The starting design was a helical minibinder of 73 residues, aimed at an isochorismatase family protein from Shimazuella. It had no dependable position on that target.

Target sequence: MNTLLFVVDVQNGFVSEKTKFVLERITSLLQKNLFDYVAFTQFINEDPSPYRDYLHWRKLSTSAEQDIHAAIKPYVTNIFKKGTYSAINMETMKFIKEHNIGKVFILGIDTDCCVLKTAVDLFENHIHPIVLAHYSASNGGKVSHDAGVKVLERLIGRHNIIHSEIDADIVSAV

Starting binder: MTMEEIRALLREAAEKGEDGQKEVFDSLDLTLEEMVEFYKNGDAGAMDNIDFVDYLEENQGYSHDEVVRAFAQ

Predicted complex (target, then binder):
């Protein structure tokens, strides 16, 4: 069974004063080459969308906002566009199945939104989710990040959330 | 001040992030309904939904029920 690192929505429109600290952490991890596969998601706020209609929120509507952040861009290999919180859809499930991926490490922005929903959808599709909290951040700040982690503990299990830096020993042990 | 002039101030203030747009709202004597209308139109988009609702309730002192009703208009 292969491993996937899923780098969720690390895009210009999501990188802010509250989340930018995670960029160096993510790039450091990507440089270690610890996973069999790496994939990246790119949120697109289409017109219409529930984000525009129900939240009255129009960020991620321009190509500049949608672009994968320059710090991450050198490492991009497999990109999946989405207009949803979850990264799990027919296209990404096909990728997971084709590569015999049984364990997915999830990180990115926001811990309490796209990261959370992706982890839960993997769980419900019988794929082992592991959330890398050290490499995740929320535009709602630490309060929202911690709330996302608390809900994830209940939904996917506390032992499937890692708060430390990741190395090869940890990846092989979980 | 016209709605277009206010919209231009909000657009300019977006460069300073959510604090800039809050300053524009603070400096103007807008009704709850007017502020919500600017937000629905995308004119105050430096604030995410939760930040804008928190601003209305915490900084401007509106009740949650008042805010809910204003968004329903």
């Amino acid at each position: 069974m292969n491993t996937l690192l899923f780098v969720v929505d690390v895009q210009n429109g999501f990188v802010s004063e509250k989340t930018k600290f995670v960029l160096e952490r993510i790039t450091s991890l990507l440089q270690k080459n610890l996973f069999d596969y790496v994939a990246f998601t790119q949120f697109i706020n289409e017109d219409p969308s529930p984000y525009r209609d129900y939240l009255h929120w129009r960020k991620l509507s321009t190509s500049a906002e949608q672009d994968i952040h320059a710090a991450i861009k050198p490492y991009v290999t497999n990109i999946f566009k989405k207009g949803t919180y979850s990264a799990i859809n027919m296209e990404t499930m096909k990728f997971i199945k084709e590569h015999n991926i049984g364990k997915v490490f999830i990180l990115g922005i926001d811990t309490d939104c796209c990261v959370l929903k992706t982890a839960v959808d993997l769980f419900e599709n019988h794929i082992h989710p592991i959330v890398l909290a050290h490499y995740s951040a929320s535009n709602g700040g630490k309060v929202s990040h911690d709330a996302g982690v608390k809900v994830l503990e209940r939904l996917i299990g506390r032992h499937n959330i890692i708060h430390s830096e990741i190395d090869a020993d940890i990846v092989s042990a979980v | 001040m016209t709605m277009e002039e206010i919209r231009a101030l909000l657009r300019e203030a977006a460069e300073k992030g959510e604090d800039g747009q809050k300053e524009v709202f603070d400096s103007l004597d807008l009704t709850l309904e007017e502020m919500v209308e600017f937000y629905k139109n995308g004119d105050a988009g430096a604030m995410d939904n939760i930040d804008f609702v928190d601003y209305l309730e915490e900084n401007q002192g509106y009740s949650h029920d008042e805010v809910v009703r204003a968004f329903a208009q």

All structures and binding effects here came from structure prediction, and none was measured in a lab. Each variant was built on the best design so far, the incumbent. Residues belong to the binder unless marked as the target's.

## Variant 1

Y39F, N41L and G45A together had no real effect on predicted binding. The first two made helix 3 less polar, and the third added a methyl group to the following loop. The binder still had no settled placement, and the start remained the incumbent.

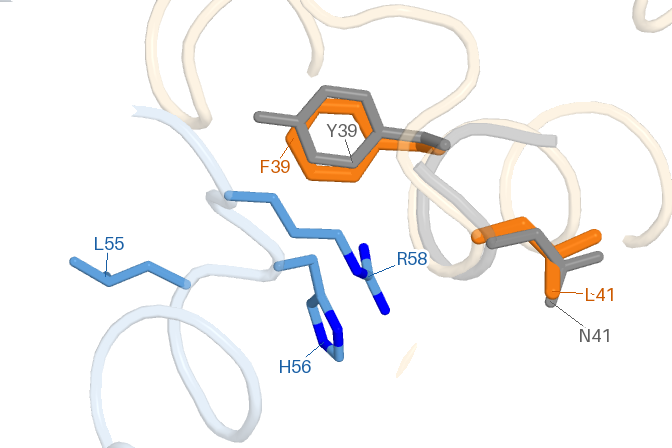
Y39F and N41L with target L55, H56 and R58, showing old side chains in gray, new ones in orange and target residues in blue. Here and below, any dashes link polar atoms that lie close in one sampled model; the discussion ignores those that don't recur across predictions.

## Variant 2

With E18P, K40L and V68I in the binder, predicted affinity fell. These replacements were spread over helices 2, 3 and 5. Proline can disrupt a helix, but without a reliable complex before or after, contacts could not explain the loss.

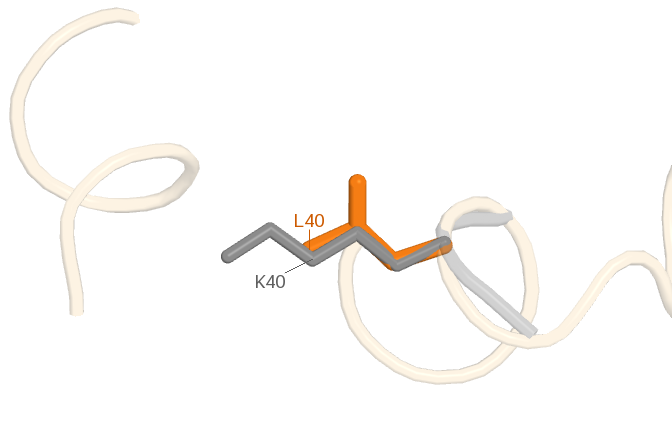
K40L, with the old binder laid onto the new pose and no target residue close enough to draw.

## Variant 3

Versus the incumbent, the N41H and N49K variant was predicted to be the weaker binder. It traded small amides in helices 3 and 4 for a ring and a long, positive side chain. Docking remained uncertain, leaving the cause open.

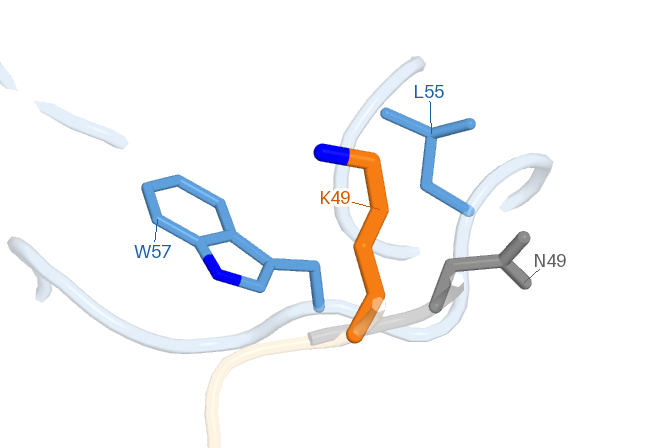
N49K with target L55 and W57.

## Variant 4

For D48W, the affinity prediction came back about flat. A large aromatic group replaced an acid in the loop before helix 4, but it did not give the binder a definite site and was not kept.

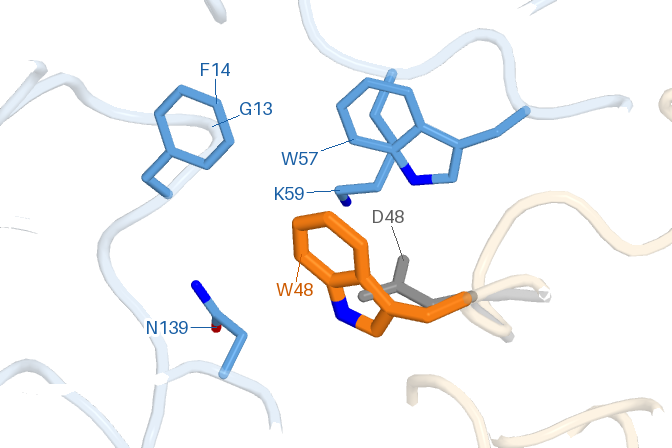
D48W with target G13, F14, W57, K59 and N139.

## Variant 5

N41I made essentially no difference to modelled binding. As in variant 1, a hydrophobic side chain at this helix 3 position left the placement unresolved, so the incumbent stayed.

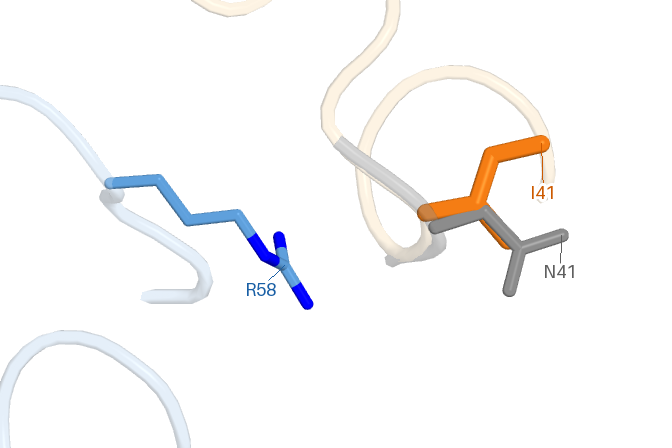
N41I with target R58.

## Variant 6

Putting Y39N and K40Q into the binder lowered its predicted affinity. Helix 3 lost an aromatic ring and a positive charge in exchange for two amides. There were no trustworthy contacts to account for the drop.

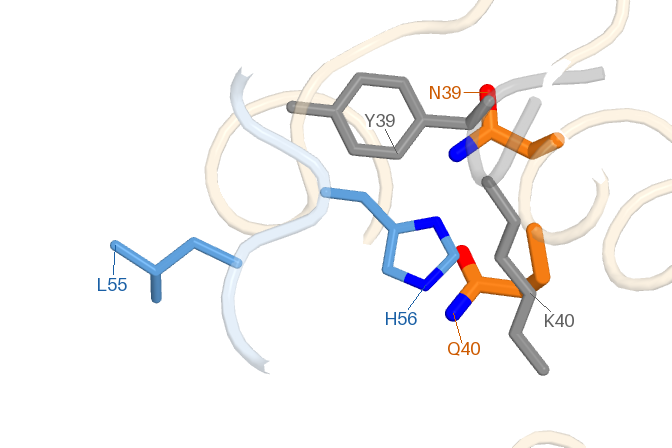
K40Q and Y39N with target L55 and H56.

## Variant 7

The A46M and M47I variant was predicted to bind more strongly than the incumbent, and it took over. The binder now had a credible pose, with M46 lying against target R58 and K59 and I47 just brushing target W57.

Arginine and lysine have long hydrocarbon stems beneath their charged tips, and a flexible methionine can rest along them where alanine has little reach. That may have helped, although these two loop replacements were never tested separately.

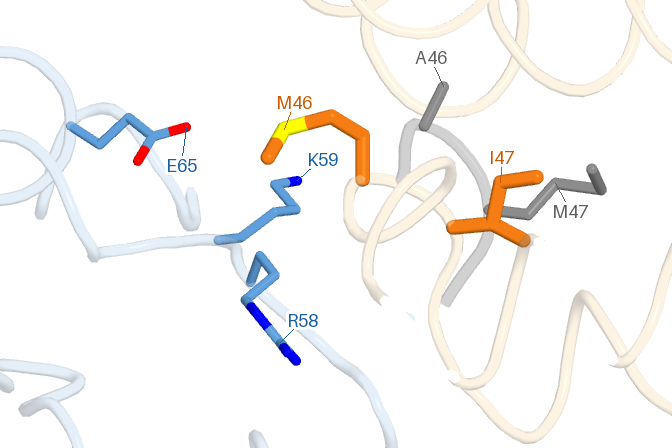
A46M and M47I with target R58, K59 and E65.

## Variant 8

G42A sent predicted affinity sharply down. Loop residue G42 had only grazed target R58, yet adding a methyl group left the binder without a reliable placement. Glycine can adopt backbone angles that strain other residues, so its value probably lay in shaping the turn out of helix 3. It stayed.

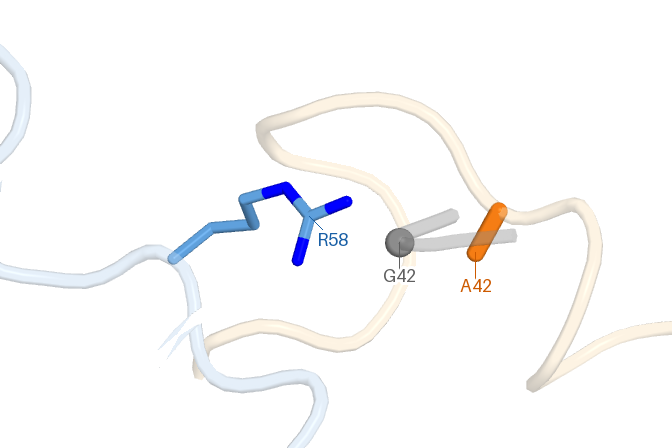
G42A with target R58, the variant laid onto the earlier design's pose.

## Variant 9

The combination of K40T, G42T and G45W was strongly unfavorable in the prediction. In the incumbent, K40 rested on target H56, G42 skimmed target R58, and G45 hydrogen-bonded to that arginine, backbone to backbone. The variant had no convincing pose. Losing G42 might have been enough, but the other replacements could also have contributed.

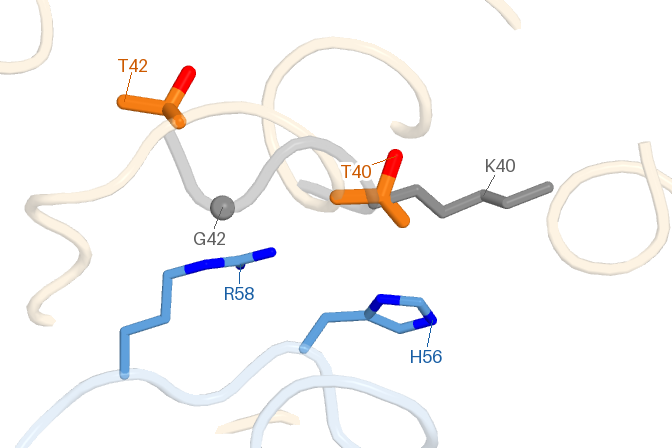
K40T and G42T with target H56 and R58.

## Variant 10

When D48W went into the current incumbent, predicted affinity rose, and the replacement was carried forward. D48 had made a hydrogen bond to target W57. The tryptophan instead packed against target F14, W57, K59 and N139, and that broad surface, with aromatic neighbors, apparently outweighed the lost bond.

The same replacement had done nothing in variant 4. It seems the large side chain paid off only once M46 and I47 were present and the loop had a place to sit.

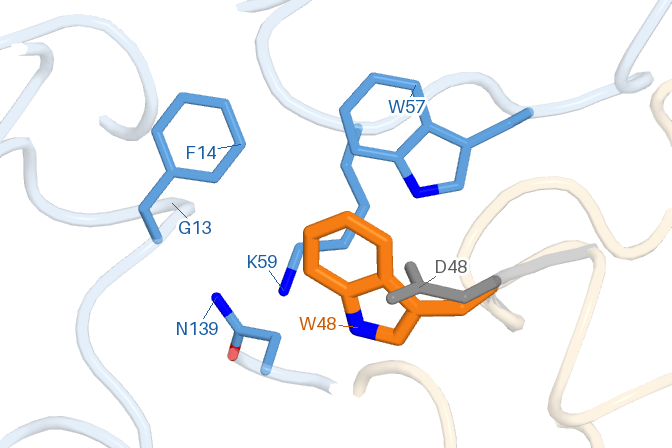
D48W with target G13, F14, W57, K59 and N139.

## Variant 11

Against the incumbent, N41K was expected to bind far more weakly. N41, at the end of helix 3, had lightly touched target R58, and with lysine the placement became uncertain. Repulsion between the positive charges is a plausible reason. The uncharged leucine and isoleucine tried earlier had shown no penalty, though only in a binder that was not yet docked.

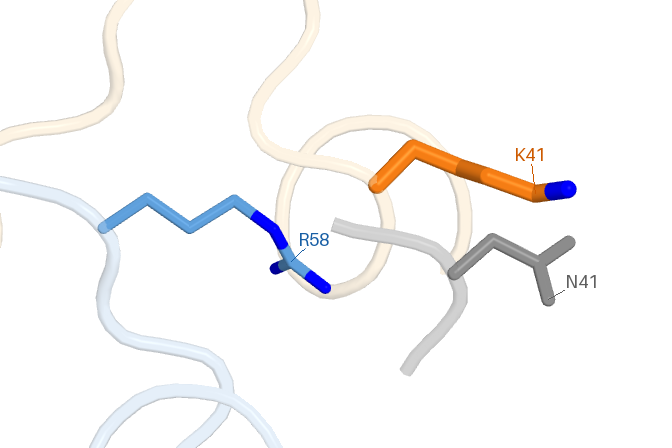
N41K with target R58.

## Variant 12

For Y39L, G42Q and M46L, the affinity prediction dropped steeply. Y39 had packed against target H56 and hydrogen-bonded to the backbone of target L55, a bond that a leucine side chain cannot make. G42 had sat beside target R58, and M46 against target R58 and K59. No dependable pose survived, and with G42 also gone, neither leucine could be judged separately.

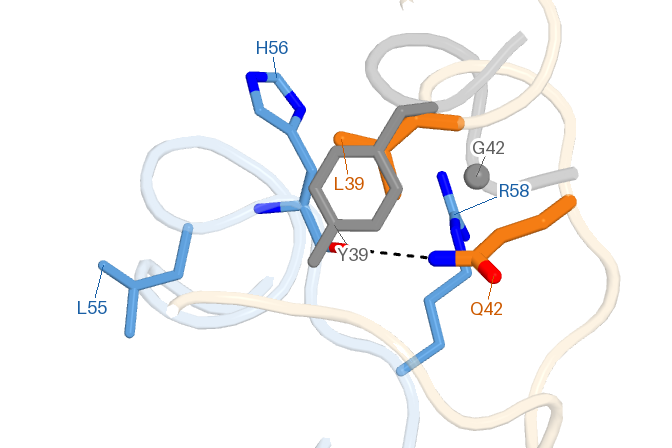
Y39L and G42Q with target L55, H56 and R58.

## Variant 13

G42D, W48Y and F71Y were collectively very unfavorable for modelled binding. They put an acid at the turn, shrank the ring lying against target F14, W57, K59 and N139, and added a hydroxyl to F71, which had touched target H56 from helix 5. Docking became unreliable. An aspartate near target R58 might look attractive, but it did not rescue this combination.

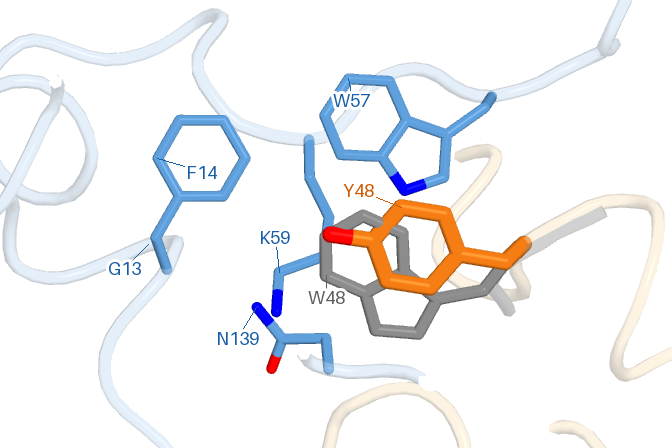
W48Y with target G13, F14, W57, K59 and N139.

## Variant 14

With G42M, G45F and M46I installed, predicted affinity fell a long way. Both loop glycines next to target R58 became bulky, and the methionine along target R58 and K59 became shorter and branched. The binder lost its defined position, perhaps because the loop could no longer take the same shape, though the blame could not be divided.

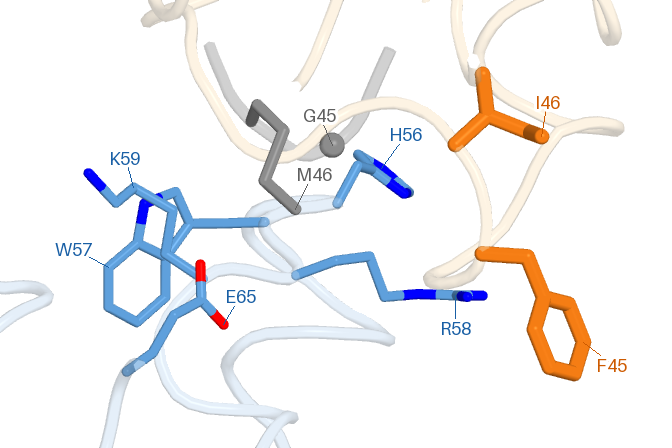
G45F and M46I with target H56, W57, R58, K59 and E65, the variant laid onto the earlier design's pose.

## Variant 15

Compared with the incumbent, G45A was a much weaker binder in the prediction. G45 had made a main-chain hydrogen bond with target R58, and alanine left no reliable pose. Alanine has the same backbone bonding groups, so the likely problem was crowding or a changed loop conformation.

That would also fit the losses with tryptophan and phenylalanine here. In variant 1, which included G45A, there had been no established interface to disturb.

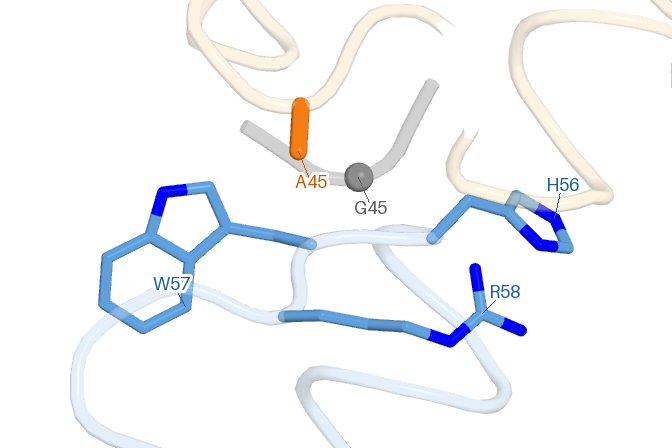
G45A with target H56, W57 and R58.

## Variant 16

Y39L with K40S brought predicted affinity down, although the binder stayed docked. L39 still packed on target H56 but lacked tyrosine's hydrogen bond to the target L55 backbone. K40 had both rested on target H56 and bonded to it through the backbone, whereas the short S40 hardly reached it.

N49 also lost its hydrogen bond to the target L55 backbone, suggesting that these helix 3 residues helped align the wider interface. Both were retained.

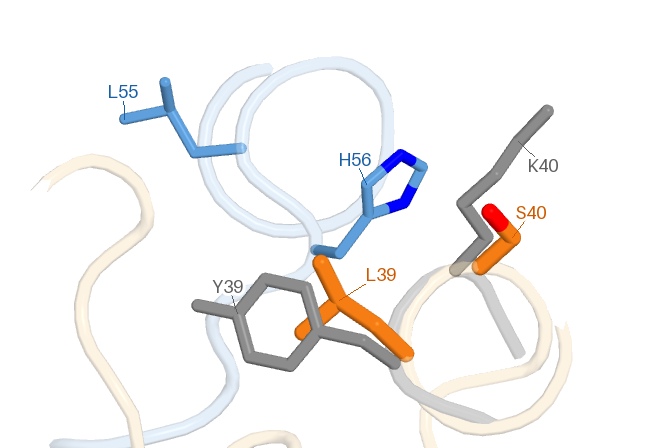
Y39L and K40S with target L55 and H56.

## Variant 17

N49V was highly unfavorable for computed binding. At the start of helix 4, N49 had packed against target L55 and hydrogen-bonded to its backbone. Valine kept the packing but could not make the bond.

A hydrophobic residue beside a leucine can look like a natural match, but the amide's polar contact seems to have mattered more. Asparagine also suits helix starts better than valine does, which may have contributed.

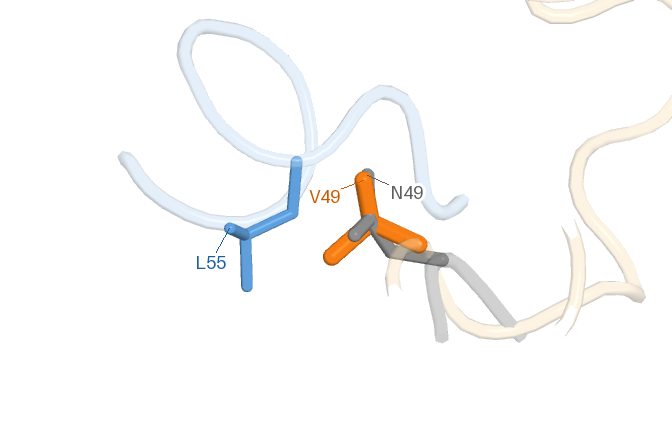
N49V with target L55.

## Variant 18

When I50Q, Q60K and H64A went in together, predicted affinity rose substantially, and this variant became the incumbent. Positions 50 and 60 lay in helix 4 and position 64 in helix 5. None held a steady contact with the target before or after, and F71 actually lost its packing on target H56.

The contacts at these positions therefore did not explain the gain. Glutamine, lysine and alanine all suit helices and may have steadied the fold or adjusted its fit, but no replacement was isolated.

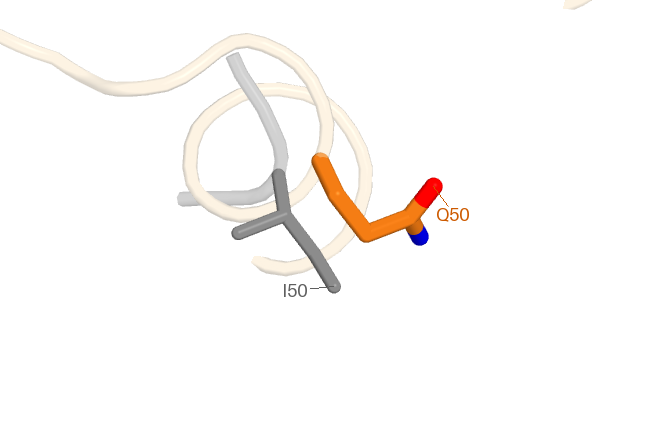
I50Q, with no target residue close enough to draw.

## The overall best design

Variant 18 was the best design, with a confidently modelled interface and far stronger predicted binding than the start. It carried A46M, M47I, D48W, I50Q, Q60K and H64A.

Final binder: MTMEEIRALLREAAEKGEDGQKEVFDSLDLTLEEMVEFYKNGDAGMIWNQDFVDYLEENKGYSADEVVRAFAQ

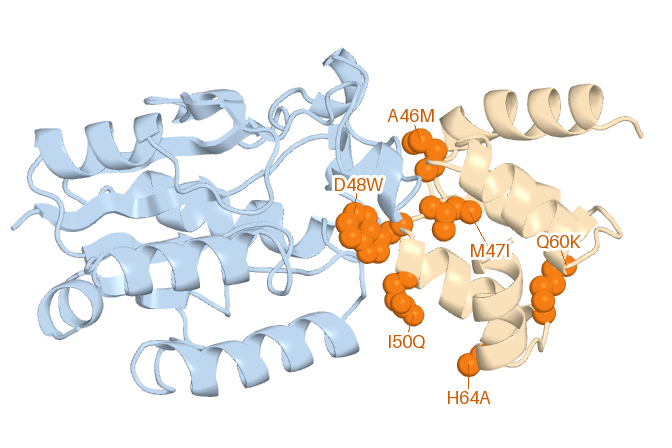
The whole final complex, with the target in pale blue, the binder in pale orange and side chains that differ from the start as orange spheres.

## What the predictions favored for this target

The favored site centered on the target's helix residues Y51 and L55 and the adjoining loop from H56 to K59. Binder Y39 and N49 hydrogen-bonded to the target L55 backbone, with Y39 also packing on target H56 and N49 on target L55. The predictions favored a hydrogen-bonding aromatic at 39 and a small amide at 49. They also favored a long side chain at 40, where lysine lay against target H56 and bonded to it through the backbone, although 39 and 40 were only changed in combinations.

In the binder's loop, the preference was for glycine at 42, probably for the turn, and at 45, whose backbone finally bonded with those of target R58 and K59. Flexible, hydrophobic M46, introduced alongside I47, rested on target K59. Position 48 suited a large aromatic, and W48 ended up against target Y51, L55 and W57, a partly different set of neighbors from when it was introduced.

The predictions argued against even a methyl group at 42 or 45, lysine at 41 near target R58, and giving up the backbone hydrogen bonds for hydrophobic packing alone. They also favored keeping Q50, K60 and A64 as a set, despite their lack of steady contact with the target.